Antibody Fv designs against a Caudoviricetes AAA domain protein

The target is the ATPase dynein-related AAA domain-containing protein from unclassified Caudoviricetes.

Target sequence: MKEKILIIGRPGTGKTDLANVLAELMNYNLVEEVPSAQWLFVNAKPRTVYVSNSITRAEATVYLKDFTVIAVSNL

Starting Fv, numbered sequentially along each chain: VH: QVQLVQSGAEVKKPGSSVKVSCKASGGSLIYYIIHWVRQAPGQGLEWIGRIFPAFDIINYNQKFKGRATITADKSTSTAYMELSSLRSEDTAVYYCARREVTHRGLREYWGQGTLVTVSS VL: QIQLTQSPSSLSASVGDRVTITCSASSSDNRLYWYQQKPGKAPKAWIYYINRLHSGVPSRFSGSGSGTDYTLTISSLQPEDFATYYCQQLYDPPPTFGGGTKVEIK

Predicted structure:
């Protein structure tokens, strides 16, 4: 696991509950509803789990190379 | 519906070890945590440790680090907690609990408990 | 390590009463859980993330709180609600439980 984690997926996939569990287990901060991959590139902090309904894996590949990216389809 | 079945009660001598099993029936989810909690007679709940198998995250209560070992066998859906160097104050009911992450929220199931008695 | 203080340690109430149990933490965060345990039985997960009811928990139960102070409320106590209730924090390792609140029916 890297110092910055991004969980992506459509609404209703269970990604928020997965994010809460990971933040708990790793003692990381949790930030929901991030606006864009560009925003994360500028503003992300270490030891933080981020959640997005809208960021794609392709965008994360371009902007967020130092993140662990977890894509959730349906839990 | 997930059911957790624990191994049977054990009577142990001081200085020995015990290994408690916790087998899940059902549960097709890959994101779940197994917690281990104990309760001494007439006492409250005490957290021992946990495992999150999907990411190989294992955490122990520092009180038990060095004596407790938590493992999981994904192929048999069975988790284990081993406690070594047993003392009389380790006499307790030992519980496993499985917290599943689902698209509808968290679900949590508890085993029936395993009484471990440590006596000379 | 975070200390959780539950109060009261026990209470007696009549069927139909509103019951409030408190859990005070030595530091603040929002990862607070509640469990119900009946004598001779395993605990049951009851409330997670402060105010979300687990499946099967009656709607007369609610959770609230923020910072260091949290409550579990039963709006109209029923005979099946007599049990010991534990809070648990998962803010800082290790997770810790409160000492429990025993709810007895008069």
């Amino acid at each position: 696991m890297k110092e910055k984690i991004l969980i992506i997926g459509r609404p209703g996939t269970g990604k928020t509950d997965l994010a809460n569990v990971l933040a708990e287990l790793m003692n990381y901060n949790l930030v929901e509803e991030v606006p864009s991959a560009q925003w994360l590139f500028v503003n992300a902090k270490p030891r933080t789990v981020y959640v997005s309904n809208s960021i794609t894996r392709a965008e994360a590949t371009v902007y967020l190379k130092d993140f662990t990216v977890i894509a959730v389809s349906n839990l | 519906q997930v059911q957790l079945v624990q191994s049977g009660a054990e009577v142990k001598k001081p200085g020995s070890s015990v290994k408690v099993s916790c087998k899940a029936s059902g549960g097709s989810l890959i994101y779940y945590i197994i917690h281990w909690v104990r309760q001494a007679p007439g006492q409250g709940l005490e957290w021992i440790g946990r495992i999150f198998p999907a990411f190989d995250i294992i955490n122990y209560n520092q009180k038990f680090k060095g004596r407790a070992t938590i493992t999981a066998d994904k192929s048999t859906s069975t988790a284990y907690m081993e406690l070594s160097s047993l003392r009389s104050e380790d006499t307790a009911v030992y519980y496993c609990a499985r917290r599943e992450v689902t698209h509808r929220g968290l679900r949590e199931y508890w085993g029936q408990g395993t009484l471990v008695t440590v006596s000379s | 390590q975070i200390q959780l203080t539950q109060s009261p340690s026990s209470l007696s109430a009549s069927v139909g009463d509103r019951v409030t149990i408190t859990c005070s933490a030595s530091s603040s965060d929002n990862r607070l859980y509640w469990y119900q345990q009946k004598p001779g039985k395993a605990p049951k997960a009851w409330i997670y993330y402060i105010n979300r009811l687990h499946s099967g928990v009656p709607s007369r139960f609610s959770g609230s709180g923020s910072g260091t102070d949290y409550t579990l409320t039963i709006s109209s106590l029923q005979p099946e609600d007599f049990a010991t209730y534990y809070c648990q924090q998962l803010y800082d390792p290790p997770p810790t439980f409160g000492g429990g609140t025993k709810v007895e029916i008069k």

All structures and binding effects here are computed, and confirming them would take experiments.

Design 1. Following heavy Y31->V and heavy R99->H, the target is predicted to be bound worse than by the parent, the best design so far. In the parent, heavy Y31 rests against target L18 and L75, and heavy R99 forms a salt bridge with target E24. Valine has less reach and histidine is mostly neutral, so either contact may suffer, but the variant cannot be placed reliably.

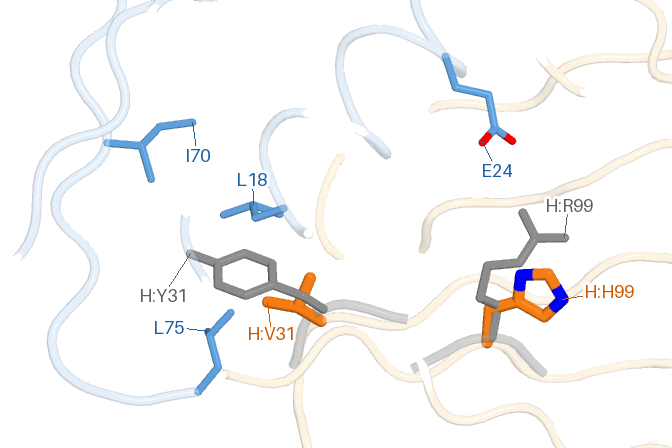
Heavy Y31->V and R99->H on the parent's pose, with old side chains gray, new ones orange, and target L18, E24, I70 and L75 blue. The close-ups each come from a single predicted structure, whose polar contacts are dashed; the text goes by what most predictions agree on, which may be fewer bonds.

Design 2. For heavy R50->K with light R52->N, the predicted verdict is an impaired binder. Heavy R50 pairs with target E24 and touches target L25, while light R52 pairs with target D17. The new pose is uncertain. Plausibly, lysine fails to reproduce arginine's geometry, or neutral asparagine is a poorer partner for the acid.

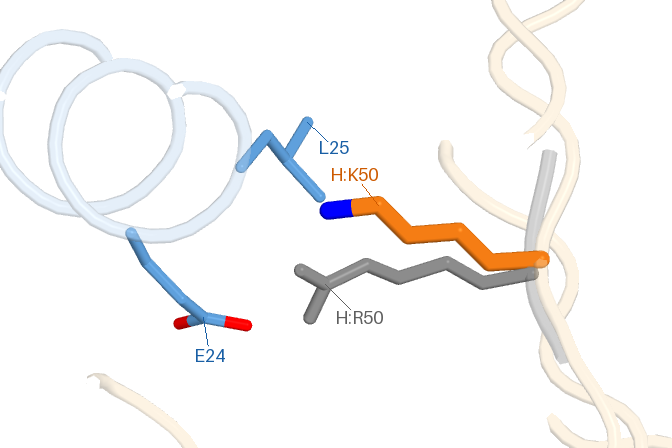
Heavy R50->K on the parent's pose, with target E24 and L25.

Design 3. The variant with heavy V101->I and light D29->N behaves as an improved binder in the prediction. Isoleucine keeps valine's contacts with target D17, L18 and V21 but drops target L75. Heavy F52 gains target L18, and light R31 loses target A23. Light 29 has no lasting contact in either form, which suggests a better fit from isoleucine's extra carbon, although neither replacement is tested alone. Both are carried forward.

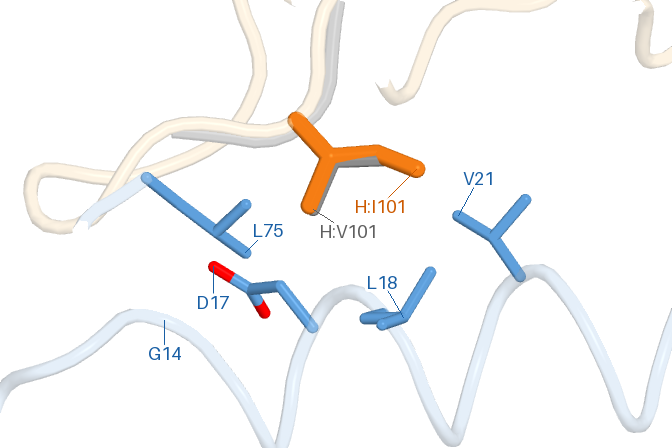
Heavy V101->I with target G14, D17, L18, V21 and L75.

Design 4. The variant with heavy F52->T and heavy I101->R is predicted to engage the target far less strongly than the parent. Heavy F52 covers target L18, V21, L22 and L25, of which threonine keeps only L25. Arginine lies against target N20 and A23, away from isoleucine's site. The pose shifts, breaking the salt bridge from heavy R50 to target E24. Lost hydrophobic packing is the likely cost.

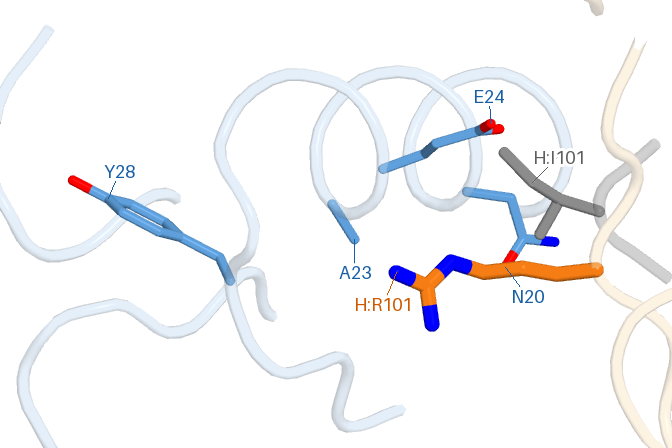
Heavy I101->R with target N20, A23, E24 and Y28, the parent laid onto the new pose.

Design 5. Heavy F55->Y leaves predicted binding about flat against the parent. The ring still meets target M1 and I70 but leaves target L22, and heavy F52 loses target L18 and V21. The contacts do not explain why these losses cost so little. The parent keeps phenylalanine.

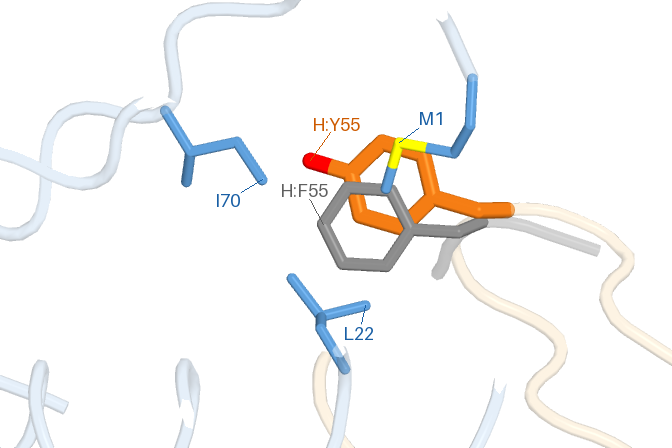
Heavy F55->Y with target M1, L22 and I70.

Design 6. Following heavy I101->L and light Y33->F, the target is expected to be bound about as well as by the parent. Leucine holds target L18 and V21 but not D17, and phenylalanine gives up tyrosine's faint contact with target E24. Heavy H103 also loses its backbone-to-backbone hydrogen bond with target L75. The remaining hydrophobic packing seems sufficient, but neither replacement is kept.

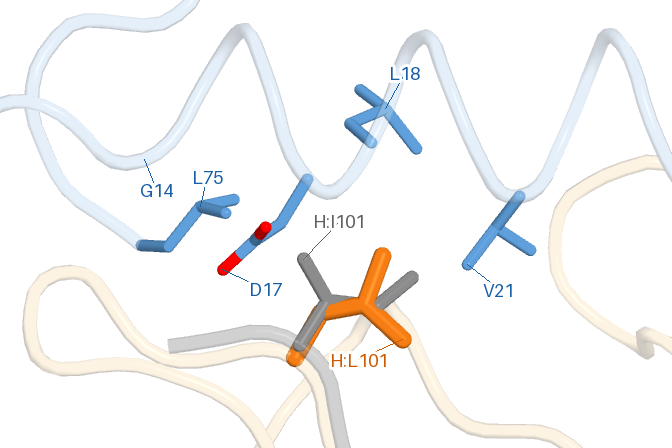
Heavy I101->L with target G14, D17, L18, V21 and L75.

Design 7. For heavy F52->Y with light Y49->I, the computed verdict is a severely impaired binder. No dependable pose emerges. The added hydroxyl may be unwelcome among target L18, V21, L22 and L25, where heavy F52 sits. Removing the light Y49 ring from target N20 could also contribute.

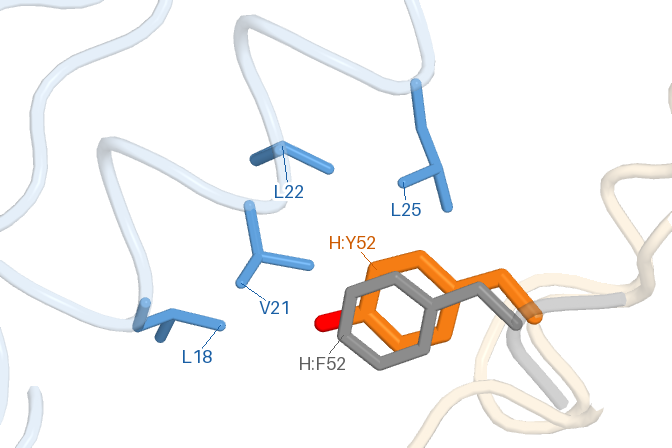
Heavy F52->Y on the parent's pose, with target L18, V21, L22 and L25.

Design 8. The variant with heavy I33->L and heavy T102->D is modelled as a badly compromised binder. Leucine only grazes target V21 and L25, where isoleucine sits firmly. Aspartate settles against target L75, whereas threonine merely brushes target G14, D17 and L75. Heavy L106 loses target D17, and heavy H103 loses its backbone-to-backbone bond. Altered branching, a new negative charge near target D17, or both may be responsible.

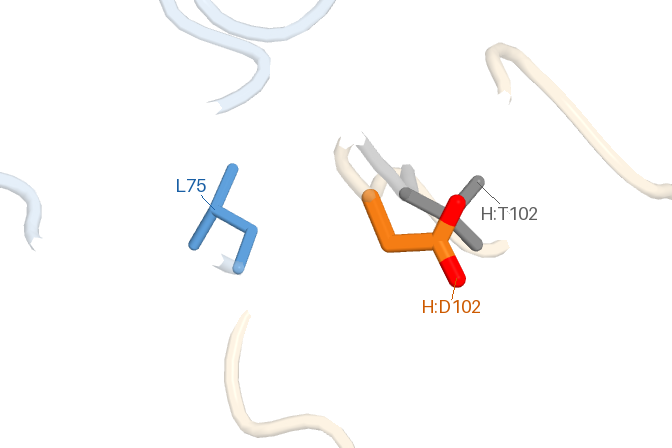
Heavy T102->D with target L75.

Design 9. The variant with heavy T102->Y and heavy H103->K is predicted to engage the target less strongly than the parent. Heavy H103 lies against target T13 and hydrogen-bonds to the backbone of target L75. Neither new residue holds a contact, and the binder adopts a different pose, perhaps because the longer side chains do not fit at this loop tip.

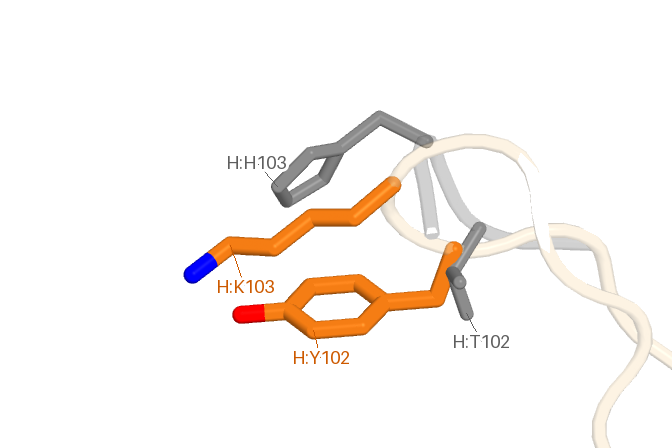
Heavy T102->Y and H103->K, with the parent laid onto the new pose.

Design 10. Heavy I57->Y with heavy N59->V sends predicted binding far below the parent's. Heavy I57 sits against target L25 and M26, while heavy N59 just reaches target L25. Tyrosine may be too bulky here, though without a reliable pose this is conjecture.

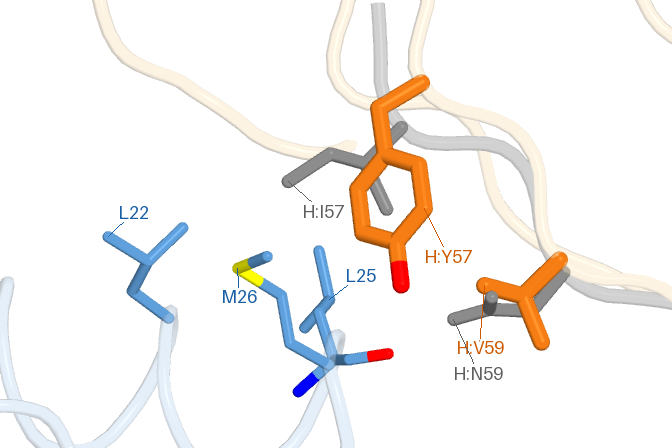
Heavy I57->Y and N59->V on the parent's pose, with target L22, L25 and M26.

Design 11. Following heavy I57->Y and heavy T102->N, the target is predicted to be bound far worse than by the parent. The pose is again unresolved. Heavy T102 makes only glancing contacts, so suspicion falls on the repeated tyrosine crowding target L25 and M26, although it is never tried alone.

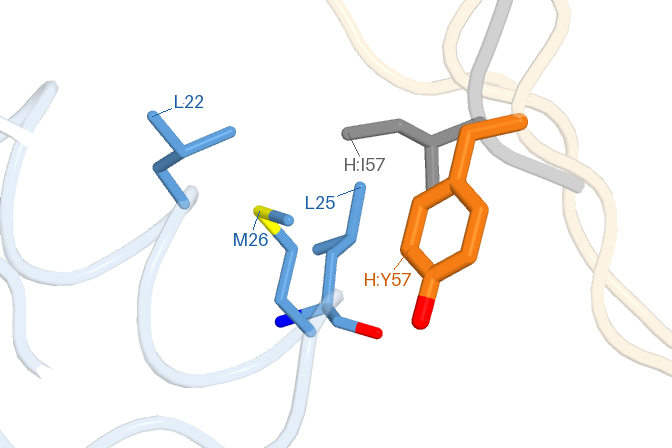
Heavy I57->Y on the parent's pose, with target L22, L25 and M26.

Design 12. For heavy I101->Q, the predicted verdict is a greatly impaired binder. The variant has no trustworthy pose, but this lone replacement isolates the position. Valine, isoleucine and leucine all cover target L18 and V21, and a polar amide probably suits that nonpolar surface poorly.

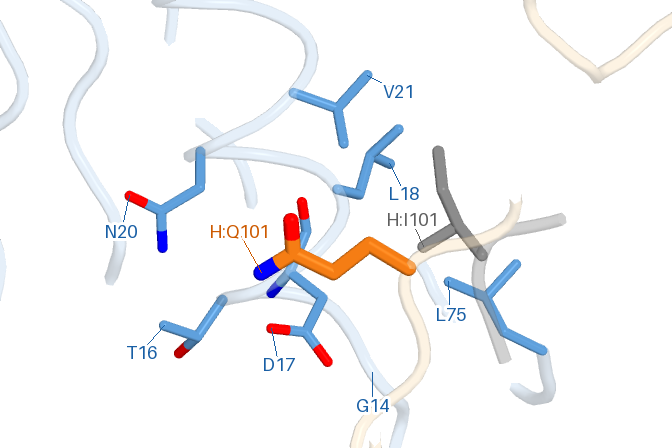
Heavy I101->Q on the parent's pose, with target residues including D17, L18 and V21.

Design 13. Variant heavy H103->S behaves in the prediction as roughly equivalent to the parent. Serine keeps the contact with target T13 and the hydrogen bonds to the backbone of target L75, and adds a hydrogen bond to target N74. The histidine ring therefore appears dispensable, though the parent retains it.

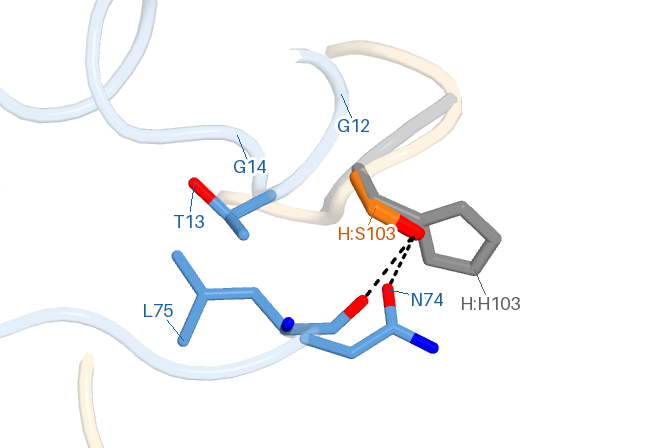
Heavy H103->S with target G12, T13, G14, N74 and L75.

Design 14. The heavy H103->T variant is expected to engage the target less strongly than the parent. Threonine still touches target T13 but loses the hydrogen bonds to target L75. Since serine keeps them, the extra methyl branch may push the backbones out of alignment.

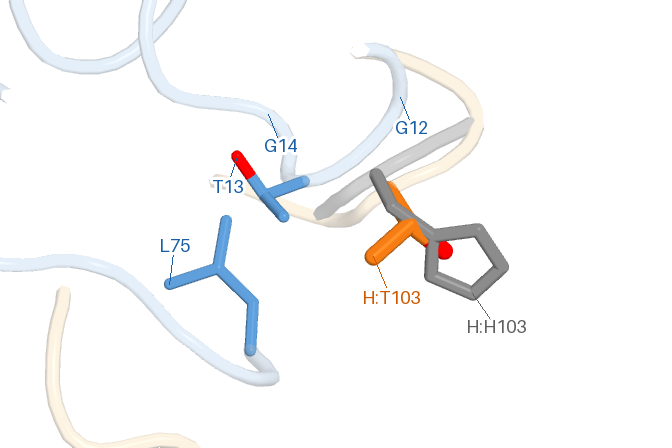
Heavy H103->T with target G12, T13, G14 and L75.

Design 15. Heavy I30->R with light Y91->T puts predicted binding above the parent's. Heavy 30 has no persistent contact before or after, and light 91 only skims target N27 in both forms. The contacts neither explain the gain nor assign it to one replacement. Both are carried forward.

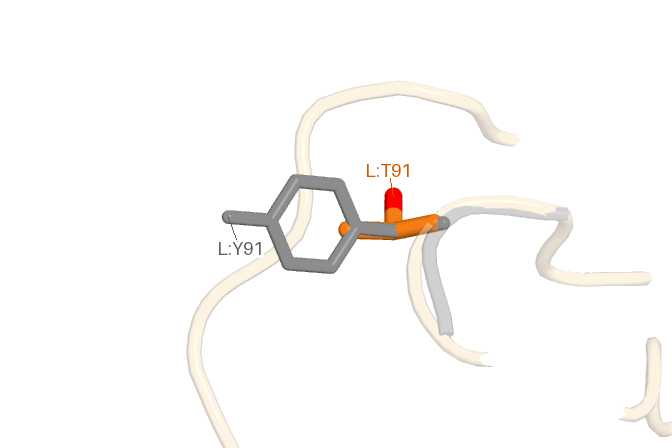
Light Y91->T, with no target residue near enough to draw.

Design 16. Following light L90->A, the target is predicted to be bound better than by the parent. Alanine preserves leucine's contact with target E24, and light Y33 now hydrogen-bonds to that glutamate. The smaller side chain probably makes room for this bond, and it is kept.

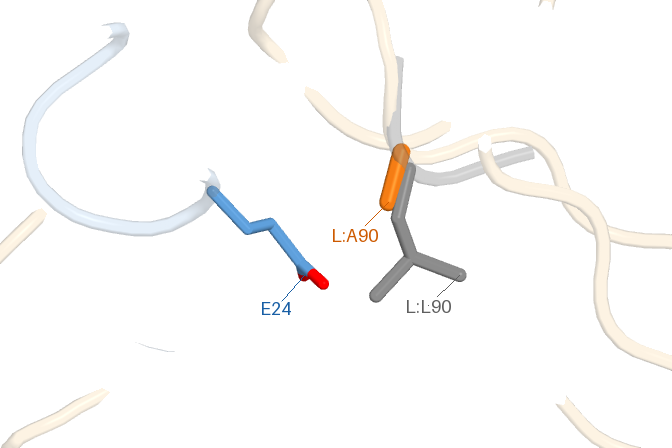
Light L90->A with target E24.

Design 16 is the best overall, carrying heavy I30->R and V101->I with light D29->N, L90->A and Y91->T. It is predicted to bind far better than the start, with moderate confidence in the modelled interface.

Final sequence: VH: QVQLVQSGAEVKKPGSSVKVSCKASGGSLRYYIIHWVRQAPGQGLEWIGRIFPAFDIINYNQKFKGRATITADKSTSTAYMELSSLRSEDTAVYYCARREITHRGLREYWGQGTLVTVSS VL: QIQLTQSPSSLSASVGDRVTITCSASSSNNRLYWYQQKPGKAPKAWIYYINRLHSGVPSRFSGSGSGTDYTLTISSLQPEDFATYYCQQATDPPPTFGGGTKVEIK

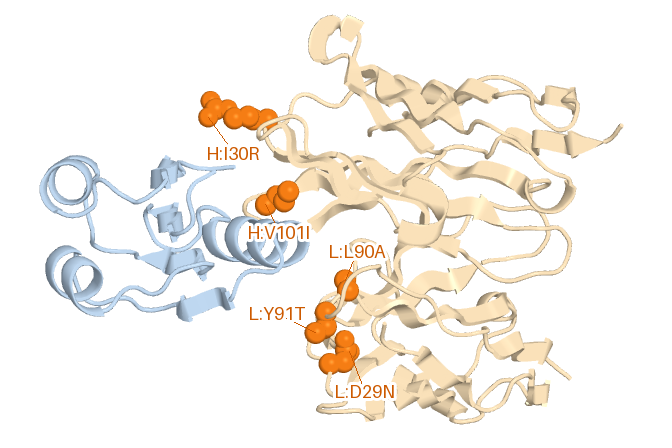
The final complex, with the target pale blue, the binder pale orange and side chains that differ from the start as orange spheres.

The predictions favor hydrophobic cover for the target's helical face of L18, V21, L22 and L25, supplied by heavy Y31, I33, F52, F55, I57 and I101. Heavy 101 needs an aliphatic side chain such as isoleucine or leucine, while heavy 55 accepts phenylalanine or tyrosine. At heavy 103, histidine or serine preserves the backbone bonding to target L75. Target E24 is best served by a salt bridge from heavy R50 and a hydrogen bond from light Y33, with a small residue at light 90.

The predictions argue most directly against glutamine at heavy 101 and threonine at heavy 103. On the weaker evidence of paired replacements, they also discourage threonine or tyrosine at heavy 52, tyrosine at heavy 57, leucine at heavy 33, changes to heavy T102, and replacing the arginines that initially pair with target D17 and E24.